User: Which surface does this antibody Fv cover on its target, a bacterial four helix bundle protein?

Target: MTQLQNKFDLEDRTAKLGETVIDFCRTCTQDVISKPLISQIIRSSTSIGANYMEANGACSKKDFRNKIFICKKEAQETKHWLRMLTKCFPDKKEELLAIWKEAQELTLIFQKITSSIDN

Starting design: VH: EVQLVQSGAEVKKPGESLKISCKGSGYTFTDYSMGWVRQMPGKGLEWMGDINVRFSITTYSEKFKVQVTISADKSISTAYLQWSSLKASDTAMYYCARGLSGRKFNPFYIFAYWGQGTLVTVSS VL: DIVMTQTPLSLSVTPGQPASISCRSSQSVLLSFGTSFLHWYLQKPGQSPQLLIYKVSNRASGVPDRFSGSGSGTDFTLKISRVEAEDVGVYYCSQSSYFTATFGQGTKVEIK

Modelled complex:
């Protein structure tokens, strides 16, 4: 029971976003325009989970808050690169929108965590 | 075995303060959040809020946000629900409930373990 | 906030007969990757609530297999294939997908 629930916790969810972006990018035909954008979204999307893992290891409430803020920034940046990739791959728009919605949900989750700490 | 043991029934007058407790045992207290649920007489369940004990992050239902304070004392594995000024409408059964979450911050609540309830009666 | 609406609010069942309880949310509780944090609780008379079903269809430890959950999006169902005397009480659906938990109004199940 505990292991099953942890499978869908926020640490797993943030990691899965990065994995989903990696899988998506492997279906893309790359050229001089799309390669730099793919490089950017791989970095930003995988950084969300990396920073979230650092937040869970934080030694203070302030340190935790700062790491969560970074997670939010990387999620927002990932949304930007998804918009750019929609321009490169309009035939993949539905899949890109699904990933965008997940990045948006994570953005809102991180916003709510930081707001809860600030009060 | 996981156990949540709540403080005993309370009979109070309007305007009085009150702090009820929920002591968790059989698990690492700081690894889980603790929720509070109200049940008015003859009514259904209402989630009041939650505390992530490790990070001391509280989340409140909008309905209860200014009415109660949720807190915890890690050193004695105890969560608290507190009123500064009780009203007759606060008469209810109050449950604490612990989720299935692990050691990580997780804003999703599945309440597998429940306290026995604390009956609070507020009357003139 | 997400409002959870249960139907029916009361159900009287002959022992051994099936029962079905519907739960509808005011907005989707489906999280990314197909996960829905939709749960069912039973409160037997005079007792604390107990978890029956979590994440739509997973039975909690010790819950008999006559209880099953299904649904997606905004519409969810708890089924009891054959109601027994010990199944009486109030059934609540609950969601926890958005930093809150909300409960349905409850469905009282009685034996006729």
């Amino acid at each position: 029971m505990t292991q099953l629930q942890n499978k869908f916790d926020l640490e797993d969810r943030t990691a899965k976003l990065g994995e989903t972006v990696i899988d998506f990018c492997r279906t893309c035909t790359q050229d001089v325009i799309s390669k730099p954008l793919i490089s950017q979204i791989i970095r930003s999307s995988t950084s969300i989970g990396a920073n979230y893992m650092e937040a869970n290891g934080a030694c203070s409430k302030k340190d935790f808050r700062n790491k969560i803020f970074i997670c939010k920034k990387e999620a927002q940046e990932t949304k930007h690169w998804l918009r750019m990739l929609t321009k490169c791959f309009p035939d993949k728009k539905e899949e890109l929108l699904a990933i965008w919605k997940e990045a948006q949900e994570l953005t809102l989750i991180f916003q709510k965590i930081t707001s809860s700490i600030d009060n | 075995e996981v156990q949540l043991v709540q403080s005993g029934a309370e009979v109070k007058k309007p305007g009085e303060s009150l702090k009820i407790s929920c002591k968790g045992s059989g698990y690492t207290f700081t690894d889980y959040s603790m929720g509070w649920v109200r049940q008015m007489p003859g009514k259904g369940l209402e989630w009041m809020g939650d505390i992530n004990v490790r990070f001391s992050i509280t989340t409140y239902s909008e309905k209860f946000k200014v009415q109660v304070t949720i807190s915890a004392d890690k050193s004695i594995s105890t969560a608290y629900l507190q009123w500064s000024s009780l009203k007759a409408s606060d008469t209810a059964m109050y449950y604490c409930a612990r989720g299935l979450s692990g050691r990580k911050f997780n804003p999703f609540y599945i309440f597998a373990y429940w306290g026995q309830g604390t009956l609070v009666t507020v009357s003139s | 906030d997400i409002v959870m609406t249960q139907t029916p609010l009361s159900l009287s069942v002959t022992p051994g007969q099936p029962a079905s309880i519907s739960c509808r949310s005011s907005q989707s509780v489906l999280l990314s990757f197909g996960t829905s944090f939709l749960h069912w609780y039973l409160q037997k008379p005079g007792q604390s609530p107990q978890l029956l079903i979590y994440k739509v269809s997973n039975r909690a430890s010790g819950v008999p297999d006559r209880f099953s959950g299904s649904g997606s999006g905004t519409d969810f169902t708890l089924k009891i294939s054959r109601v027994e005397a010990e199944d009486v009480g109030v059934y609540y659906c609950s969601q926890s997908s958005y930093f809150t938990a909300t409960f349905g109004q409850g469905t009282k199940v009685e034996i006729k």

Reply: It covers a hydrophobic helical patch formed by target F64, I109, I113 and I117, polar neighbours including N56 and E102, and the N-terminal stretch from L4 to K16. The structures, and whether a replacement helps, hurts or leaves binding alone, are computed rather than measured. Binder residues are labelled heavy or light, and numbering is sequential along each chain.

User: What happens with heavy F55L, L100A and P107A plus light F99R?

Reply: Heavy F55 rests on target F64, and light F99 on target I109, K112 and I113. Heavy L100 grazes target N6, and heavy P107 target L10 and I109. Computed binding goes down, and no reliable pose emerges. Arginine may suit those isoleucines and the lysine poorly, though any of the replacements could contribute.

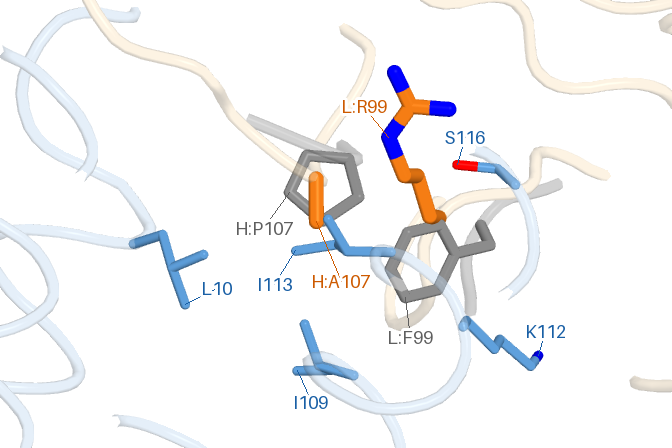
Light F99R and heavy P107A near target L10, I109, K112 and I113, with old side chains gray, new ones orange and target residues blue. Dashes in these pictures mark polar contacts in a single prediction; the text counts only contacts that most of the models share.

User: And heavy L100V and P107S with light S32Y?

Reply: The heavy residues make those same glancing contacts, while light S32 hydrogen-bonds to target E102. This variant comes out behind in the prediction. Its placement is uncertain, but tyrosine may be too large to keep serine's bond.

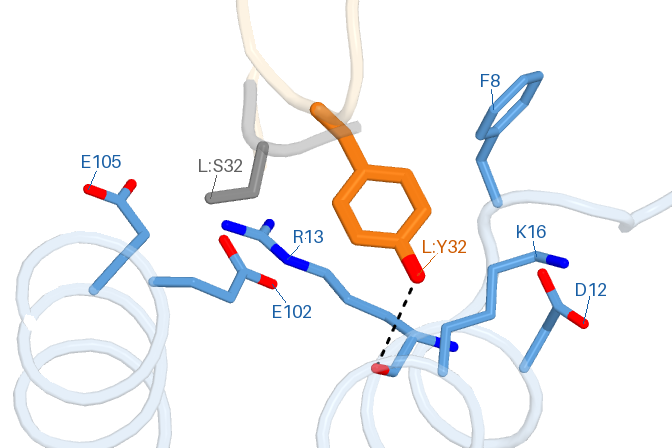
Light S32Y near target R13, E102 and E105.

User: What about heavy Y32N and I57V with light A60F?

Reply: Heavy Y32 brushes target T2, heavy I57 lies against target F64 and I117, and light A60 has no steady contact. The modelled interaction gets weaker, without a dependable structure. Valine may fill the hydrophobic patch less well.

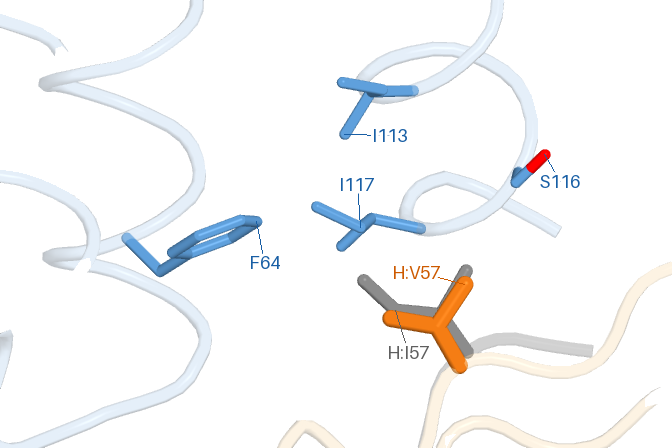
Heavy I57V, laid onto the earlier pose, near target F64 and I117.

User: How do heavy K104R and F105Y fare with light L31S and F37Y?

Reply: In CDR-H3, heavy K104 forms salt bridges with target D9 and E11. Heavy F105 covers target F64 and I113 while its backbone bonds to target Y52 and N56. Light L31 skims target R13 and E105, and light F37 target F8.

Computed binding goes up, making this the running best. The pose shifts: heavy R104 keeps the bridge to target E11, heavy Y105 preserves its predecessor's contacts, and light S31 stays marginal. Light Y37 now hydrogen-bonds to target R13, and heavy F108 meets target I109. These additions may help, but no replacement is isolated.

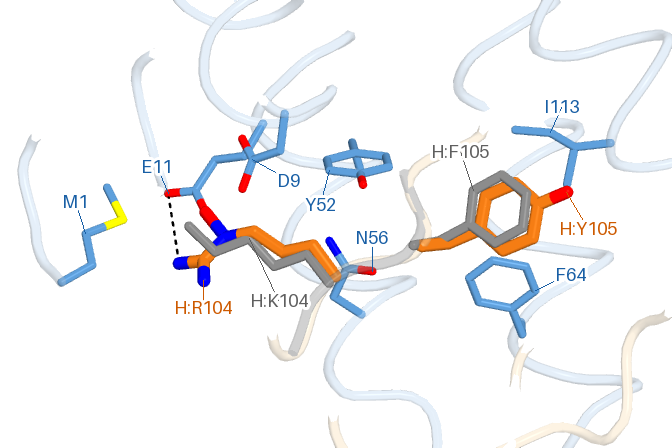
Heavy F105Y and K104R near target E11, Y52, N56 and F64.

User: From there, what do heavy F55L and light S31L do?

Reply: Heavy F55, in CDR-H2, sits against target A58, S60 and F64, while light S31 grazes target R13, E102 and E105. The variant is expected to be a weaker binder. No clear pose is available, so the cause could be the lost aromatic ring or leucine's return beside charged residues.

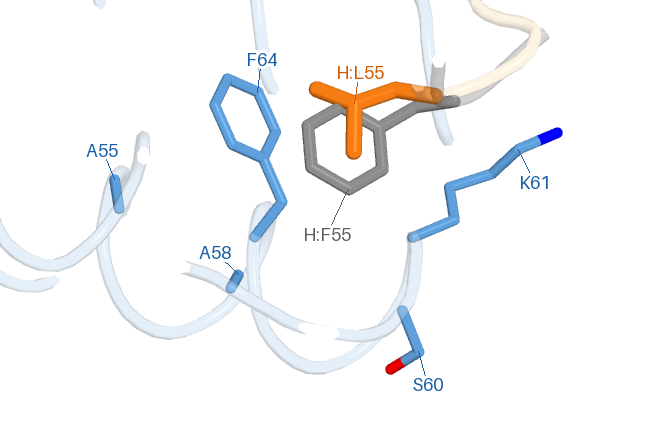
Heavy F55L near target A58, S60 and F64.

User: And heavy F55Q with light K55Y?

Reply: Heavy F55 has those same partners, and light K55 leans on target F8. Computed binding is about unchanged, and neither replacement is kept. Heavy Q55 still reaches target F64, while light Y55 keeps target F8 and bonds to the backbone of target K7. New contacts along the N-terminal stretch may offset the reduced packing in CDR-H2.

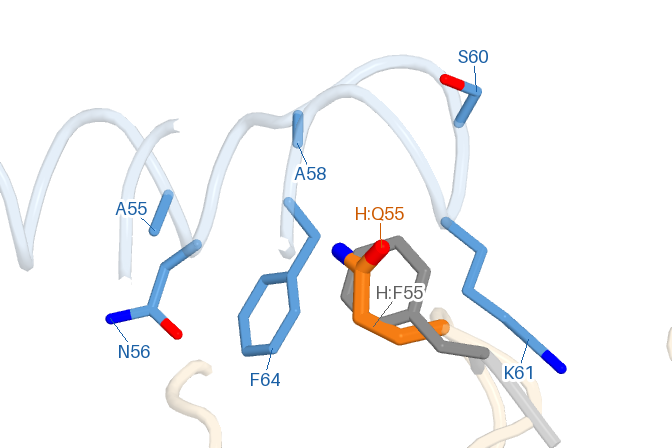
Heavy F55Q near target A58, S60 and F64.

User: What about light F33Y and Y98P?

Reply: Light F33, in CDR-L1, contacts target K16, L17, T20, I99 and E102, and light Y98 just reaches target K112. The modelled interaction gets stronger, and both carry forward. Light Y33 lies along target R13 and K16, with a backbone hydrogen bond to target E102. Light P98 meets target I109, and heavy P107 settles against target L10. Tyrosine's polar tip may suit these charged surroundings, and proline may steady CDR-L3.

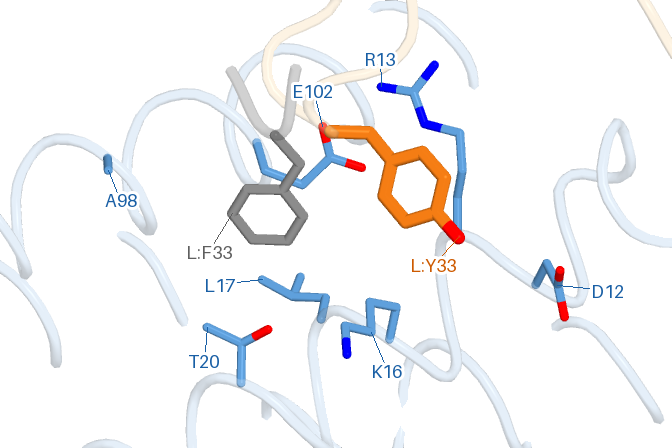
Light F33Y near target R13, K16 and E102.

User: What follows from heavy I57E and P107F with light Y33E and S61I?

Reply: Heavy I57 touches target F64 and I117, heavy P107 target L10, and light Y33 target R13, K16 and E102. Light S61 has no steady partner. Computed binding goes down sharply, with no trustworthy pose. A charge on the hydrophobic patch is one plausible cause, as is losing the proline or tyrosine.

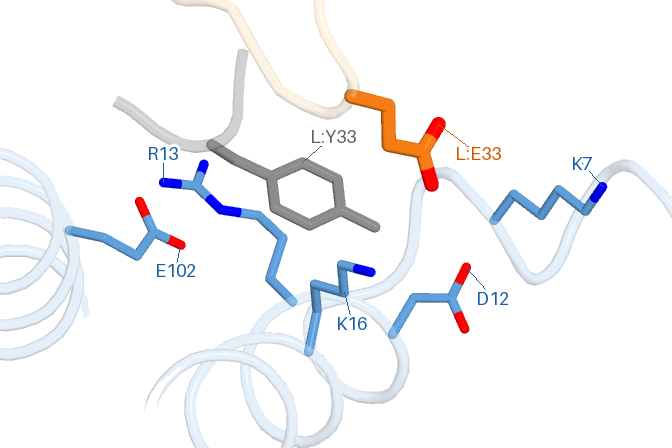
Light Y33E, laid onto the earlier pose, near target R13, K16 and E102.

User: And heavy N106D and P107T with light Y33F?

Reply: Heavy N106 brushes target F8 and D9, and the other two have the contacts just described. This variant comes out far behind in the prediction, and there is no reliable structure to explain why.

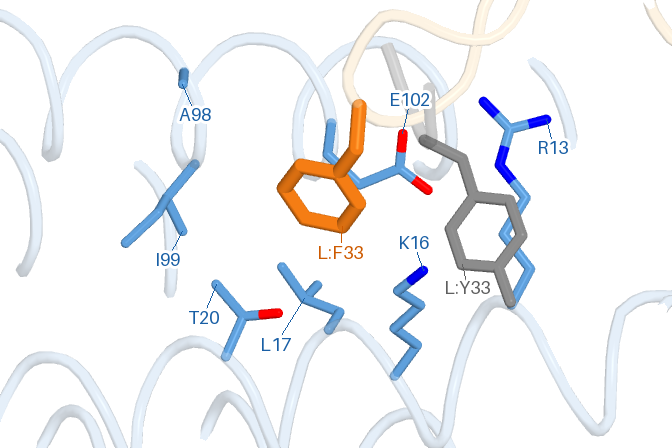
Light Y33F near target K16, L17 and E102.

User: What if heavy S56D accompanies heavy P107T and light Y33F instead?

Reply: Heavy S56 only grazes target K61. The modelled interaction again gets much weaker, and the pose is unresolved. Suspicion falls on the shared pair, perhaps more on heavy P107T, since earlier running bests accommodate light F33.

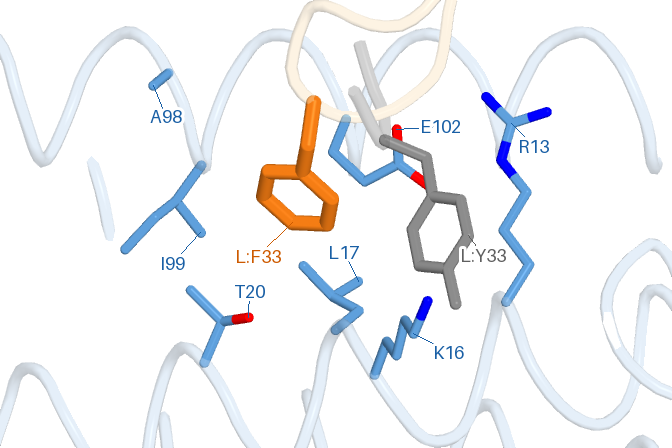
Light Y33F near target R13, T20 and I99.

User: How about heavy V53P, Y105I and P107G with light S97N?

Reply: Heavy V53 and light S97 lack steady contacts. Heavy Y105 engages target Y52, N56, F64 and I113, and heavy P107 target L10. The variant is expected to be a much weaker binder. Its geometry is uncertain, but removing an aromatic ring and introducing flexible glycine could unsettle CDR-H3.

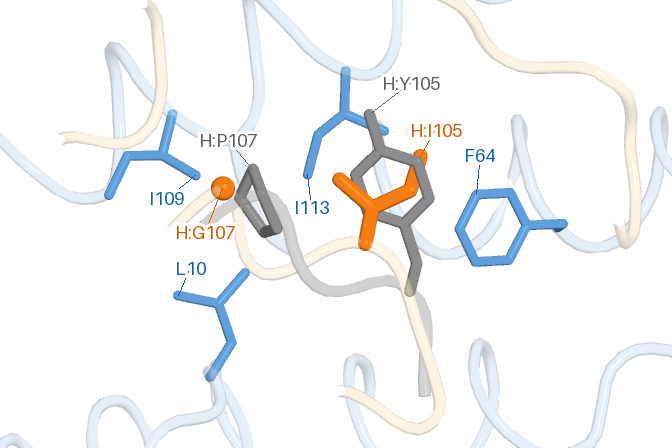
Heavy Y105I and P107G near target L10, F64 and I113.

User: And heavy L100V and N106D with light F99L?

Reply: Heavy L100 skims target Q5 and F8, and heavy N106 target F8 and D9. Light F99 covers target I109, K112 and I113. This variant comes out ahead in the prediction and becomes the running best.

Heavy V100 has no steady contact, heavy D106 presses against the like-charged target D9, and light L99 retains target K112 and I113. Light P98 gains a backbone bond to target K112, but otherwise the contacts hardly explain the gain.

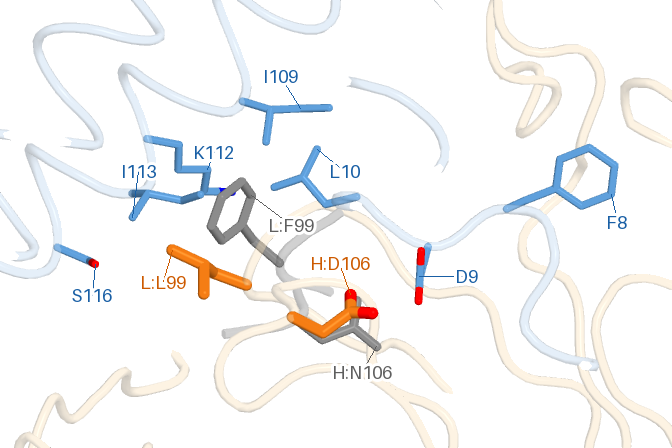
Light F99L and heavy N106D near target D9, K112 and I113.

User: What do heavy D106N, P107T and F108A do?

Reply: The old residues rest on target D9, L10 and I109, respectively. Computed binding goes down steeply. Heavy N106 only brushes target D9, heavy T107 contacts target I113 instead of L10, and heavy A108 has no steady partner. Light Y37 also loses its bond to target R13. Lost packing and altered loop shape probably outweigh any relief of charge repulsion.

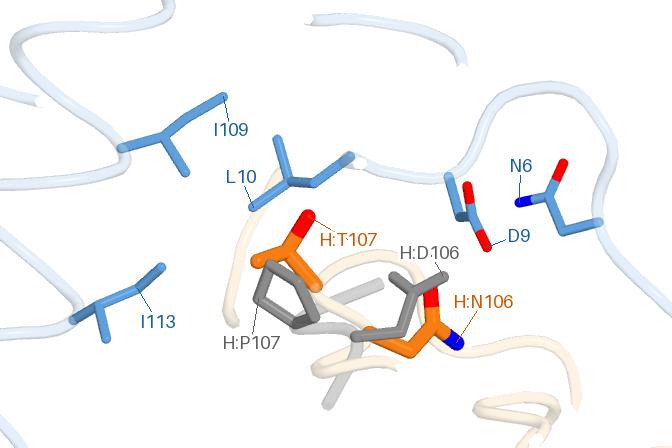
Heavy P107T and D106N near target D9, L10 and I113.

User: What about heavy R54V and Y105N with light S32D and L99D?

Reply: Heavy R54 bonds to the backbone of target N56 and A58, and heavy Y105 covers target F64 and I113. Light S32 bonds to target K101, E102 and E105, and light L99 touches target K112 and I113. The modelled interaction gets far weaker, with no convincing placement. Aspartate beside two glutamates may be repelled, and hydrophobic packing probably suffers too.

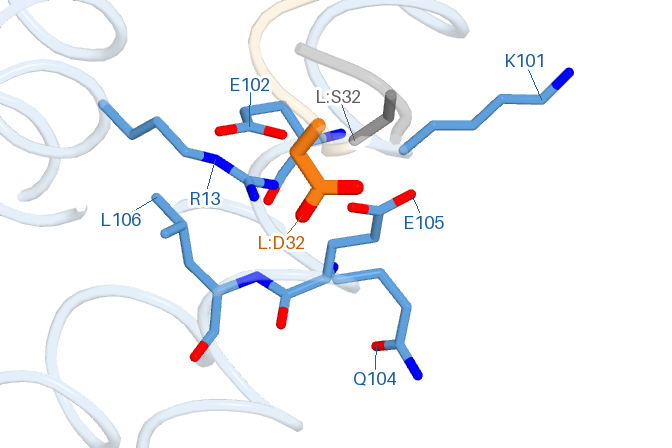
Light S32D, laid onto the earlier pose, near target K101, E102 and E105.

User: And heavy S56T with light Y37R?

Reply: Heavy S56 grazes target K61, while light Y37 bonds to target R13 and the backbone of target F8. Computed binding goes up, and both are kept. Heavy T56 makes a backbone hydrogen bond to target K61, and heavy D106 bonds to the backbone of target D9. These may compensate for losses, since light R37 merely brushes target D9 and heavy F108 leaves target I109.

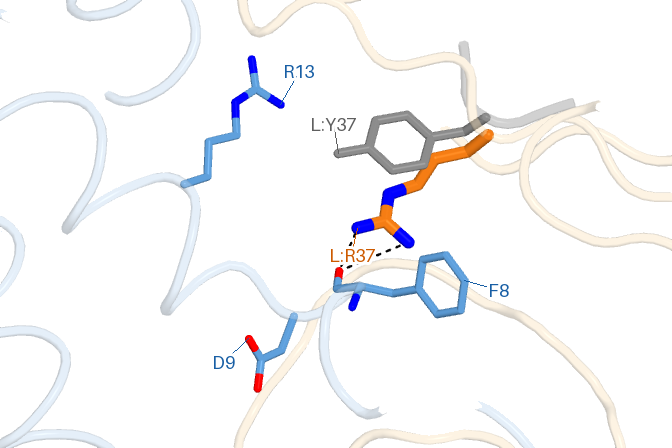
Light Y37R near target F8, D9 and R13.

User: Which design is best overall?

Reply: It is the variant just described: VH: EVQLVQSGAEVKKPGESLKISCKGSGYTFTDYSMGWVRQMPGKGLEWMGDINVRFTITTYSEKFKVQVTISADKSISTAYLQWSSLKASDTAMYYCARGVSGRRYDPFYIFAYWGQGTLVTVSS VL: DIVMTQTPLSLSVTPGQPASISCRSSQSVLSSYGTSRLHWYLQKPGQSPQLLIYKVSNRASGVPDRFSGSGSGTDFTLKISRVEAEDVGVYYCSQSSPLTATFGQGTKVEIK

Relative to the start, it carries heavy S56T, L100V, K104R, F105Y and N106D, and light L31S, F33Y, F37R, Y98P and F99L. It is expected to be a much stronger binder, with moderate confidence in the modelled interface.

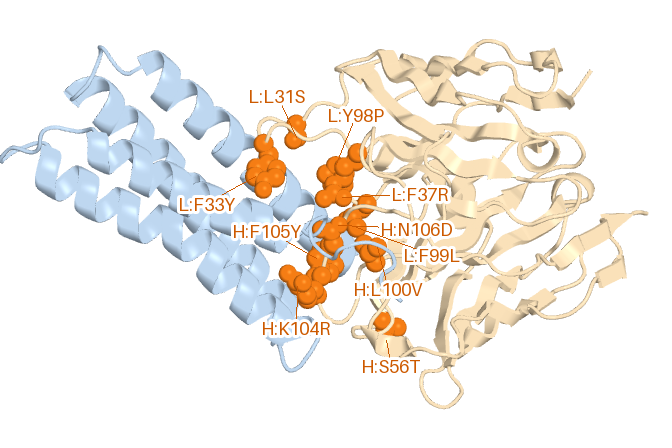
The whole final complex, with the target pale blue, the binder pale orange and side chains that differ from the start as orange spheres.

User: What does this target want from a binder?

Reply: The predictions favor nonpolar or aromatic side chains over target F64, I109, I113 and I117, supplied by heavy F55, I57 and Y105 and light P98 and L99. They also favor heavy P107 against target L10. Every variant replacing it falls behind, though always alongside other replacements.

Around that patch, they favor matched polar groups: heavy R54 for the backbone of target N56 and A58, a positive heavy residue 104 for target E11, small light S32 for target E102 and E105, and light Y33 beside target D12, R13 and K16. With the caution that replacements come in groups, they argue against charges at heavy 57 or light 99, bulk or negative charge at light 32, and losing the aromatic ring at heavy 105.